Q: The target is the staphylococcal ribosomal silencing factor RsfS: MQVEQILDIAIKAVESKKAEEVISLNLEGIHDMADYFVICHGSNELQVQAIGRAVKEAADKEGINVSVFEGLNEARWILLDLSGVIVHIFHKDERGYYNIEKLYRDAPMKTYEEAY

The starting minibinder is: MKLKKFSERQKKALEKAIKRFEEKNKDPEVKEFLKLFIKFLAVSFPNQPILFLILVIIIIDNIEKIEEVFEPLVKDAIKFLKEKKKQ

Predicted structure:
């Protein structure tokens, strides 16, 4: 499966649970650990967990190897690694504290408007 | 840091970040600050080793911007380190 297909699956998964401020960063040639970051947040811990589960379930359904799934119970910063597409799901209160997307403002970025 | 739990991609990424830092940075004070900051992060993410690794790599590669980008995190790390010294 091509990395762009994995990215599309991840984006649709986070959107299915109404993830907010969804972006992707193309890190090919920039970051050693990742081809893409997907960054989003949920408004509360239950939504954050729902988003994380949706990504895991979508990846499993498509046979994508999920090498990392951390932080689900704490629901402050969930991390999934979908074969080089790394999904960051923040609680809204944590996202601005770490502000990791600020470091990659020069990477190609897509923003995803709410379709629903 | 225990690297045996990490994939080869993760290990290589960390090794490359360390090499880039050491080639660009000879100041022992910056190196000592980085070591202490990493200890603070390790306490902050005890159950998320890969998240911790990603943050370590990000911080190493952006040490020059650390106070600008990570201001609240840096302030909390300094506070944490002062608290540990009092104990």
């Amino acid at each position: 499966m091509q990395v762009e297909q994995i990215l599309d699956i991840a984006i649709k998964a986070v959107e299915s649970k109404k993830a907010e401020e969804v972006i992707s960063l193309n890190l090919e040639g920039i970051h050693d650990m990742a081809d893409y970051f997907v960054i989003c947040h949920g408004s509360n811990e239950l939504q954050v967990q729902a988003i994380g589960r949706a990504v895991k379930e979508a990846a499993d359904k498509e046979g994508i190897n999920v090498s990392v799934f951390e932080g689900l119970n704490e629901a402050r910063w969930i991390l999934l690694d979908l074969s080089g597409v790394i999904v960051h799901i923040f609680h809204k209160d944590e996202r601005g504290y770490y502000n990791i997307e600020k470091l990659y403002r020069d990477a190609p970025m897509k923003t995803y408007e709410e379709a629903y | 840091m225990k690297l045996k739990k990490f994939s080869e991609r993760q290990k290589k990424a960390l090794e490359k970040a360390i090499k880039r830092f050491e080639e660009k940075n000879k100041d022992p004070e910056v190196k000592e600050f980085l070591k202490l900051f990493i200890k603070f992060l390790a306490v902050s993410f005890p159950n998320q080793p890969i998240l911790f690794l990603i943050l370590v790599i990000i911080i190493i590669d952006n040490i020059e911007k650390i106070e600008e980008v990570f201001e609240p995190l840096v302030k909390d790390a300094i506070k944490f380190l002062k608290e540990k010294k009092k104990q």

A: All structures and binding changes here are computed predictions, unconfirmed by experiment.

Q: What happens with I54W and D76W, in the binder's helices 3 and 4?

A: I54 rests against the target's M33, L79 and I86, while D76 hydrogen-bonds to target Y97. This candidate is predicted to bind far worse, so the starting design remains the incumbent. No reliable bound arrangement emerges. The tryptophans may be too bulky, but neither can be singled out.

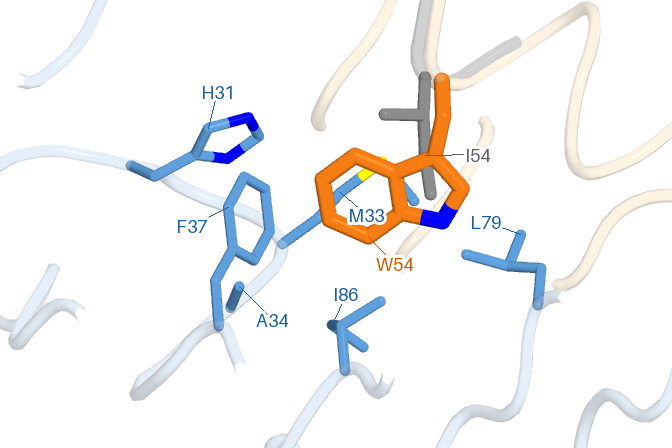
I54W is shown with the old side chain gray, the new one orange, and target residues including M33, L79 and I86 blue. Throughout, dashed lines are the polar contacts of just the one model drawn; the text counts only contacts that most of the models share.

Q: What about S44K in helix 2 with L51I in helix 3?

A: S44 has no lasting contact; L51 touches target W77 and bonds through its backbone to target E70. Predicted binding is improved, and both edits are kept. K44 lies against target Y98, and I51 adds target L79 to the leucine's contacts, although binder Q48 loses its hold. Either edit could help by covering more nonpolar surface.

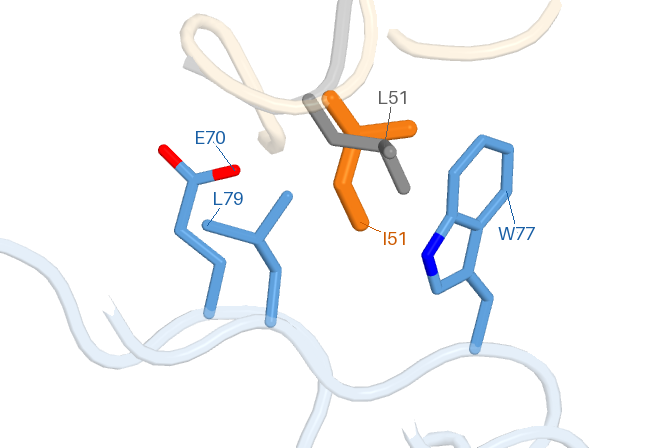
L51I is shown with target E70, W77 and L79.

Q: And I50S, in helix 3?

A: I50 touches target V68 and E70, with a backbone hydrogen bond to the latter. The candidate is a better predicted binder and becomes the incumbent. Serine keeps the V68 contact and the backbone bond, and adds a hydrogen bond to E70. A small hydroxyl group probably suits that acidic neighbour better than a hydrocarbon does.

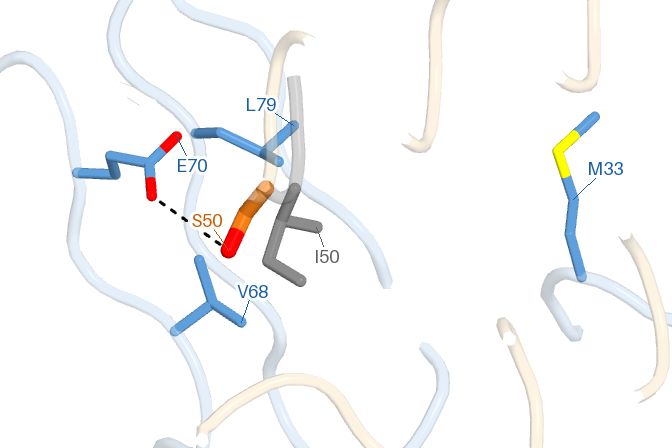
I50S appears beside target V68 and E70.

Q: How do F45I, in the loop after helix 2, and I57V, in helix 3, fare?

A: F45 lies against target W77 and Y98, while I57 grazes target H31 and M33. The predicted effect is negative. V57 meets M33, but I45 loses W77 and hardly reaches Y98. Lost aromatic packing is a plausible cause, though the edits are not separated.

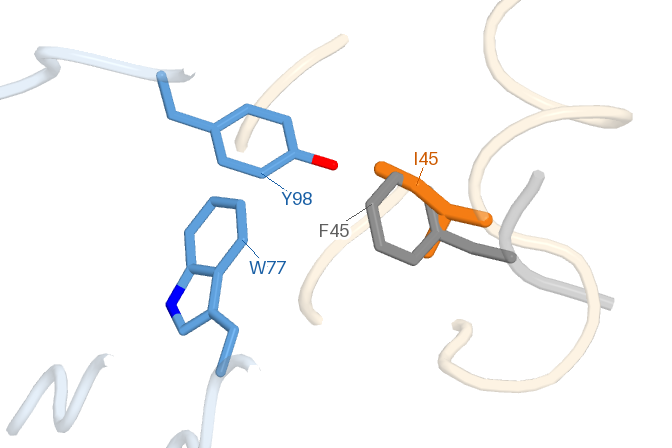
F45I is drawn with target W77 and Y98.

Q: What does Q48F do in that same loop?

A: In the incumbent, Q48 touches target E70 and hydrogen-bonds to target E74. The edit is expected to hurt. Phenylalanine sits against target G71 and E74 but cannot supply that bond, so this acidic patch seems to prefer a polar partner.

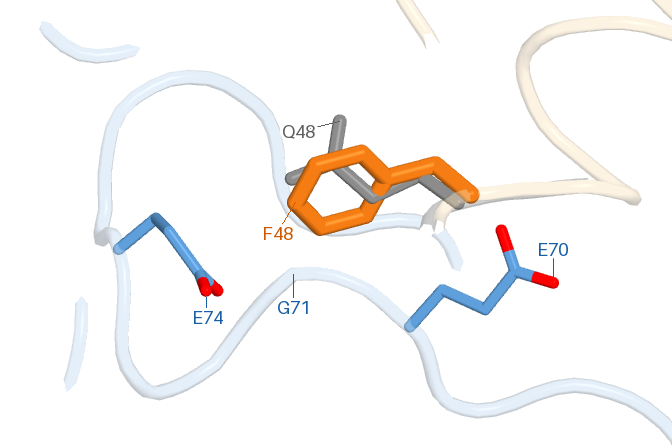
Q48F is seen with target E70, G71 and E74.

Q: What about K44V with P49G, at the start of helix 3?

A: K44 now leans on target Y97 and Y98, and P49 brushes target E70. Predicted binding is reduced. G49 gains a backbone hydrogen bond to E70, but V44 only skims Y98. Valine may lack lysine's reach, or glycine may loosen the start of the helix.

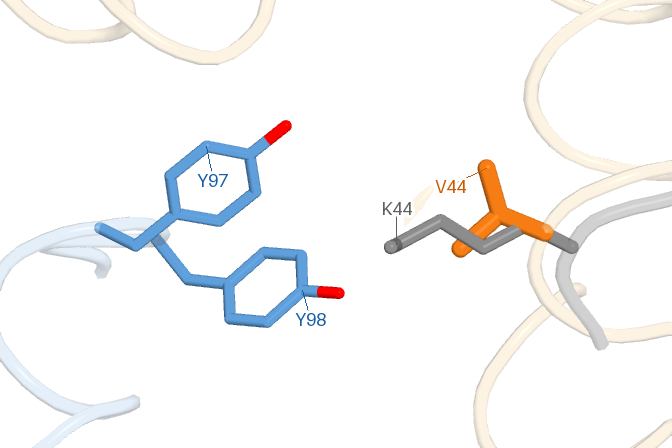
K44V is shown beside target Y97 and Y98.

Q: And K44L with L73F, in helix 4?

A: Both old residues contact target Y97 and Y98. This is a far poorer predicted binder. F73 still meets both tyrosines, whereas L44 has no lasting contact. That suggests the lysine is missed, but the pairing leaves the blame unsettled.

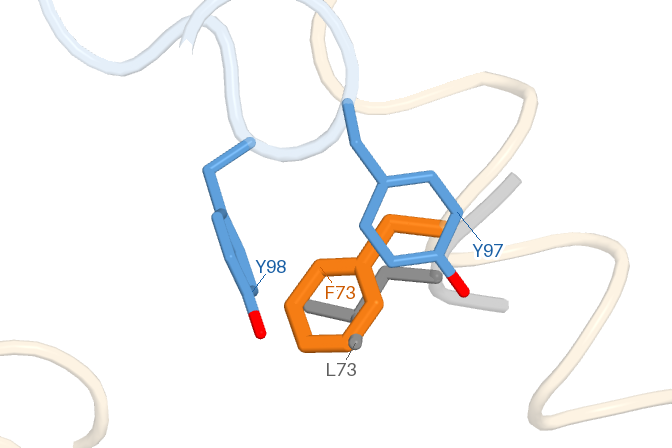
L73F appears with target Y97 and Y98.

Q: What comes of I58D, in helix 3?

A: I58 sits against target M33 and I100. Predicted binding is essentially unchanged, and the incumbent stays. Aspartate hydrogen-bonds to target H31 and Y104 and touches target L103, while binder K16 loses its salt bridge to target D32. The gains and losses may roughly cancel.

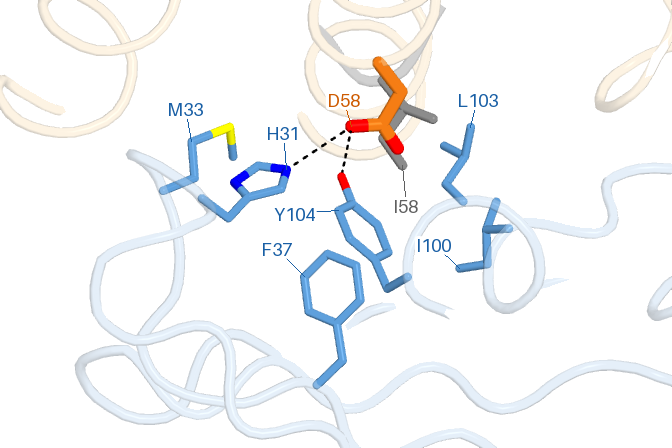
I58D is drawn among target H31, M33, I100, L103 and Y104.

Q: How about L73V alone?

A: L73 rests on target Y97 and Y98. The candidate is predicted to bind worse. Valine touches the same tyrosines, so the local contacts do not explain the result. A shorter side chain may fit less snugly, and the binder also loses some contacts with target M33 and E70.

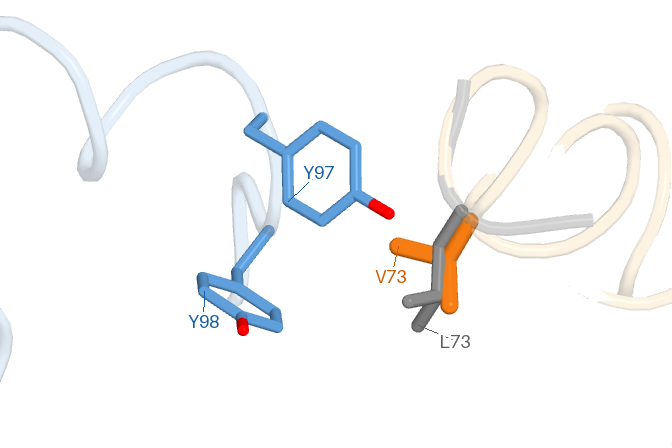
L73V is seen beside target Y97 and Y98.

Q: What happens with R9L, in helix 1, plus I54L?

A: R9 forms a salt bridge with target D35, bonds to the backbone of target D32 and touches target M33 and A34. I54 now only grazes target M33, L79, I86 and H88. Together the edits are expected to hurt. L54 settles against target F37 and L79, but L9 makes no stable contact. Losing arginine's polar interactions probably outweighs the added packing.

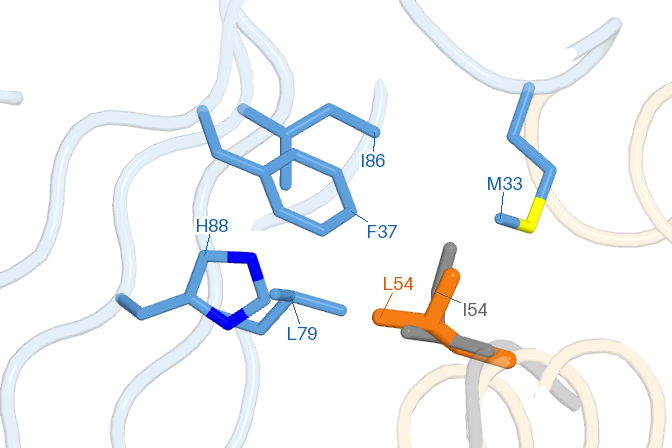
I54L is shown among target M33, F37, L79, I86 and H88.

Q: And P72V, in helix 4?

A: P72 lies against target Y97. The predicted effect is negative. Valine keeps that contact and no others change, leaving no clear explanation. Proline's rigidity may help shape the start of this helix.

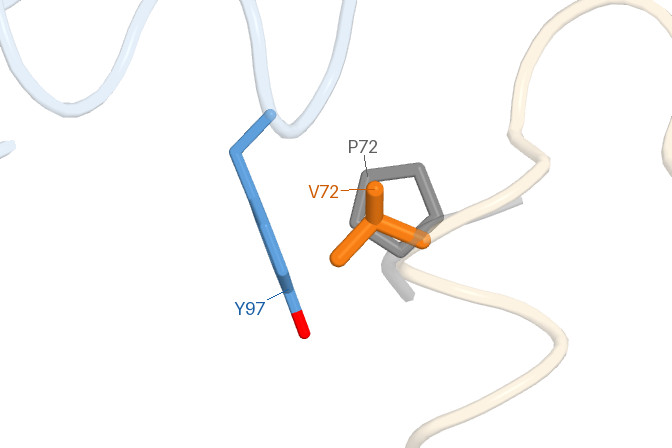
P72V appears next to target Y97.

Q: What about R9K with I58T?

A: R9 engages the target from D32 to D35, and I58 touches target M33 and I100. This candidate is a poorer predicted binder. K9 touches M33 and bonds to its backbone but lacks the D35 salt bridge, while T58 merely brushes target L103 and Y104. Positive charge alone may not replace arginine, though thinner packing at binder position 58 could also matter.

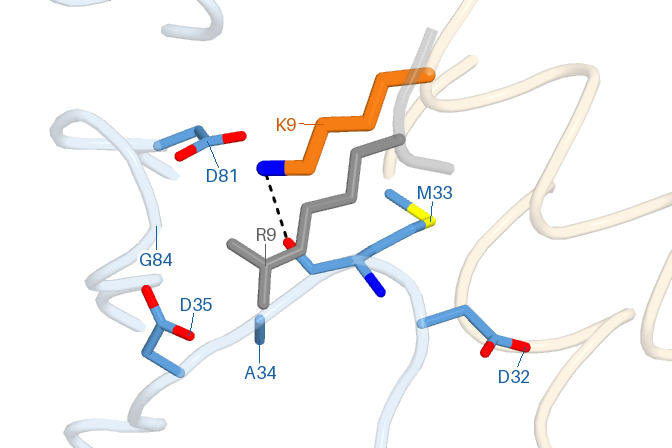
R9K is drawn with target D32, M33, A34 and D35.

Q: How does I57L fare?

A: I57 makes only glancing contact with target H31 and M33. Predicted binding is reduced. Leucine meets M33 more fully, but binder Q10 loses its hydrogen bond to that residue's backbone, binder I58 loses contact with it, and binder D61 loses its bond to target H31. The new shape may unsettle its neighbours.

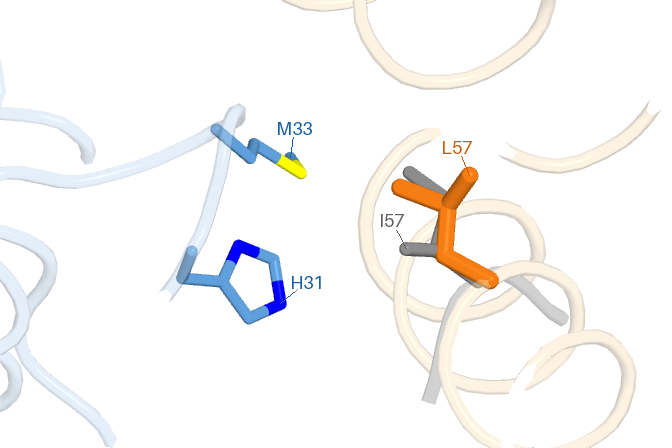
I57L is shown with target H31 and M33.

Q: What do F70N, in the loop before helix 4, and P72K do?

A: Binder F70 rests against target Y98 and L103, and P72 against target Y97. The pair is predicted to bind better, and both edits enter the incumbent. N70 hydrogen-bonds to the backbones of Y97 and Y98, while K72 retains the Y97 contact. Nearby, binder K65 and V69 gain hydrogen bonds to target L103 and N99, respectively. This polar network plausibly explains the gain, though neither edit can take sole credit.

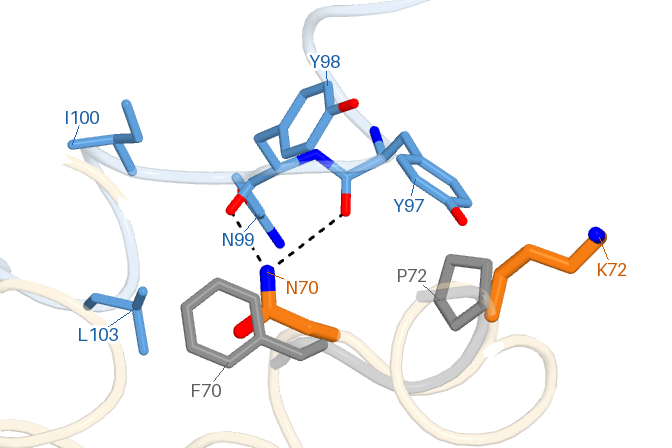
F70N and P72K appear with target Y97, Y98, N99 and L103.

Q: And I54V with L73F?

A: I54 lightly contacts target L79, I86 and H88, and L73 lies on target Y97 and Y98. Predicted binding is about the same, so neither edit is kept. V54 is also loosely engaged, and F73 retains both tyrosines. Phenylalanine seems tolerable here, which points further toward K44L as the problem in the earlier pairing.

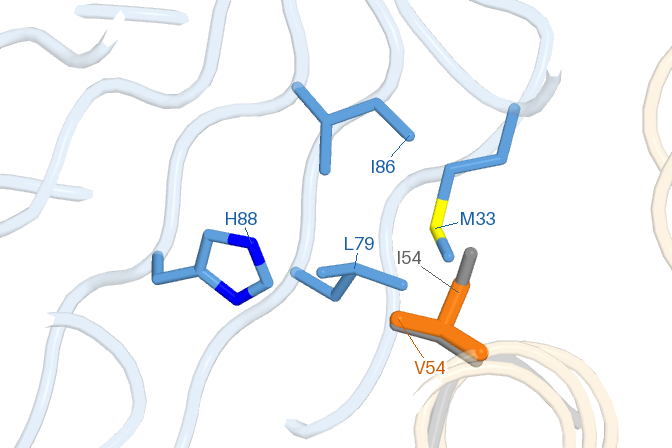
I54V is seen among target M33, L79, I86 and H88.

Q: What about L55F with I58D, both in helix 3?

A: L55 touches target W77 and Y98, while I58 now contacts target M33, F37, I100 and Y104. The predicted effect is positive, and both edits are kept. F55 holds W77 and Y98 and also reaches I100. D58 hydrogen-bonds to target H31 and Y104 and lies against F37 and Y104. Since I58D alone is neutral in an earlier incumbent, the larger ring may supply the gain, or the edits may work together.

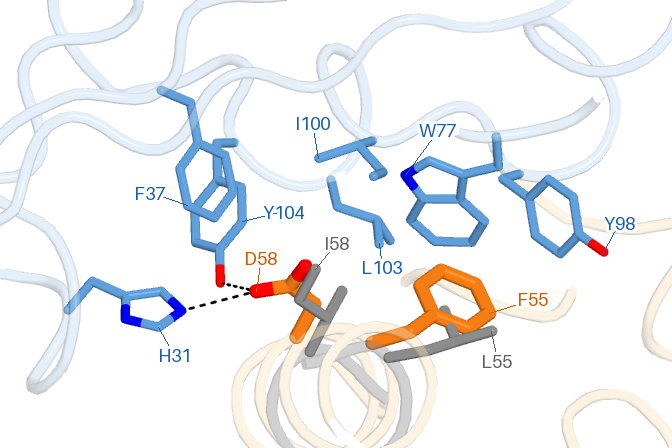
L55F and I58D are drawn with target H31, F37, W77, Y98, I100 and Y104.

Q: Which design comes out best overall?

A: This last incumbent carries S44K, I50S, L51I, L55F, I58D, F70N and P72K. It is predicted to bind far better than the starting design, with a confidently modelled interface.

Its sequence is: MKLKKFSERQKKALEKAIKRFEEKNKDPEVKEFLKLFIKFLAVKFPNQPSIFLIFVIDIIDNIEKIEEVNEKLVKDAIKFLKEKKKQ

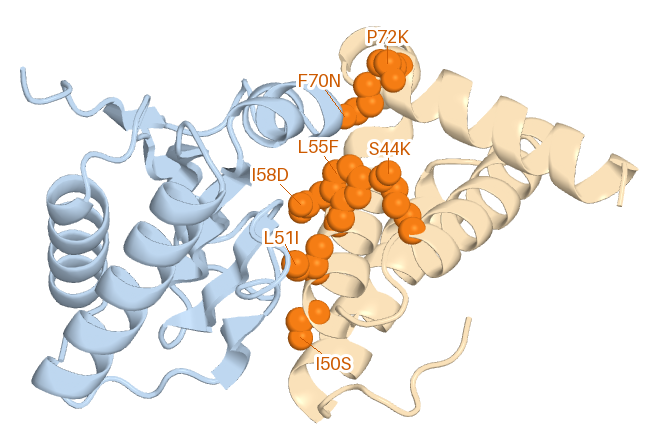
The final complex shows the target in pale blue, the binder in pale orange and the side chains that differ from the start as orange spheres.

Q: What does this target want from a binder?

A: The predictions favor a nonpolar centre, with binder F45, I51 and F55 against target W77, and a moderately sized aliphatic residue at binder position 54 near target M33, F37 and L79. The target's Y97 and Y98 appear to suit side chains with enough reach, such as binder K44 and L73.

Around that centre, they favor well-placed polar groups: arginine at binder position 9 by the target's M33 loop, serine at 50 for target E70, glutamine at 48 for target E74, and asparagine at 70, alongside K72, for the backbone of target Y98. Aspartate at binder position 58 is accommodated by target H31 and Y104.

They disfavor the single edits Q48F, I57L, P72V and L73V. Paired edits give less certain warnings against tryptophans at binder positions 54 and 76, aliphatic replacements for K44 or F45, and giving up R9. Added packing alone often fails to improve predicted binding, particularly when hydrogen bonds or a salt bridge are lost in exchange.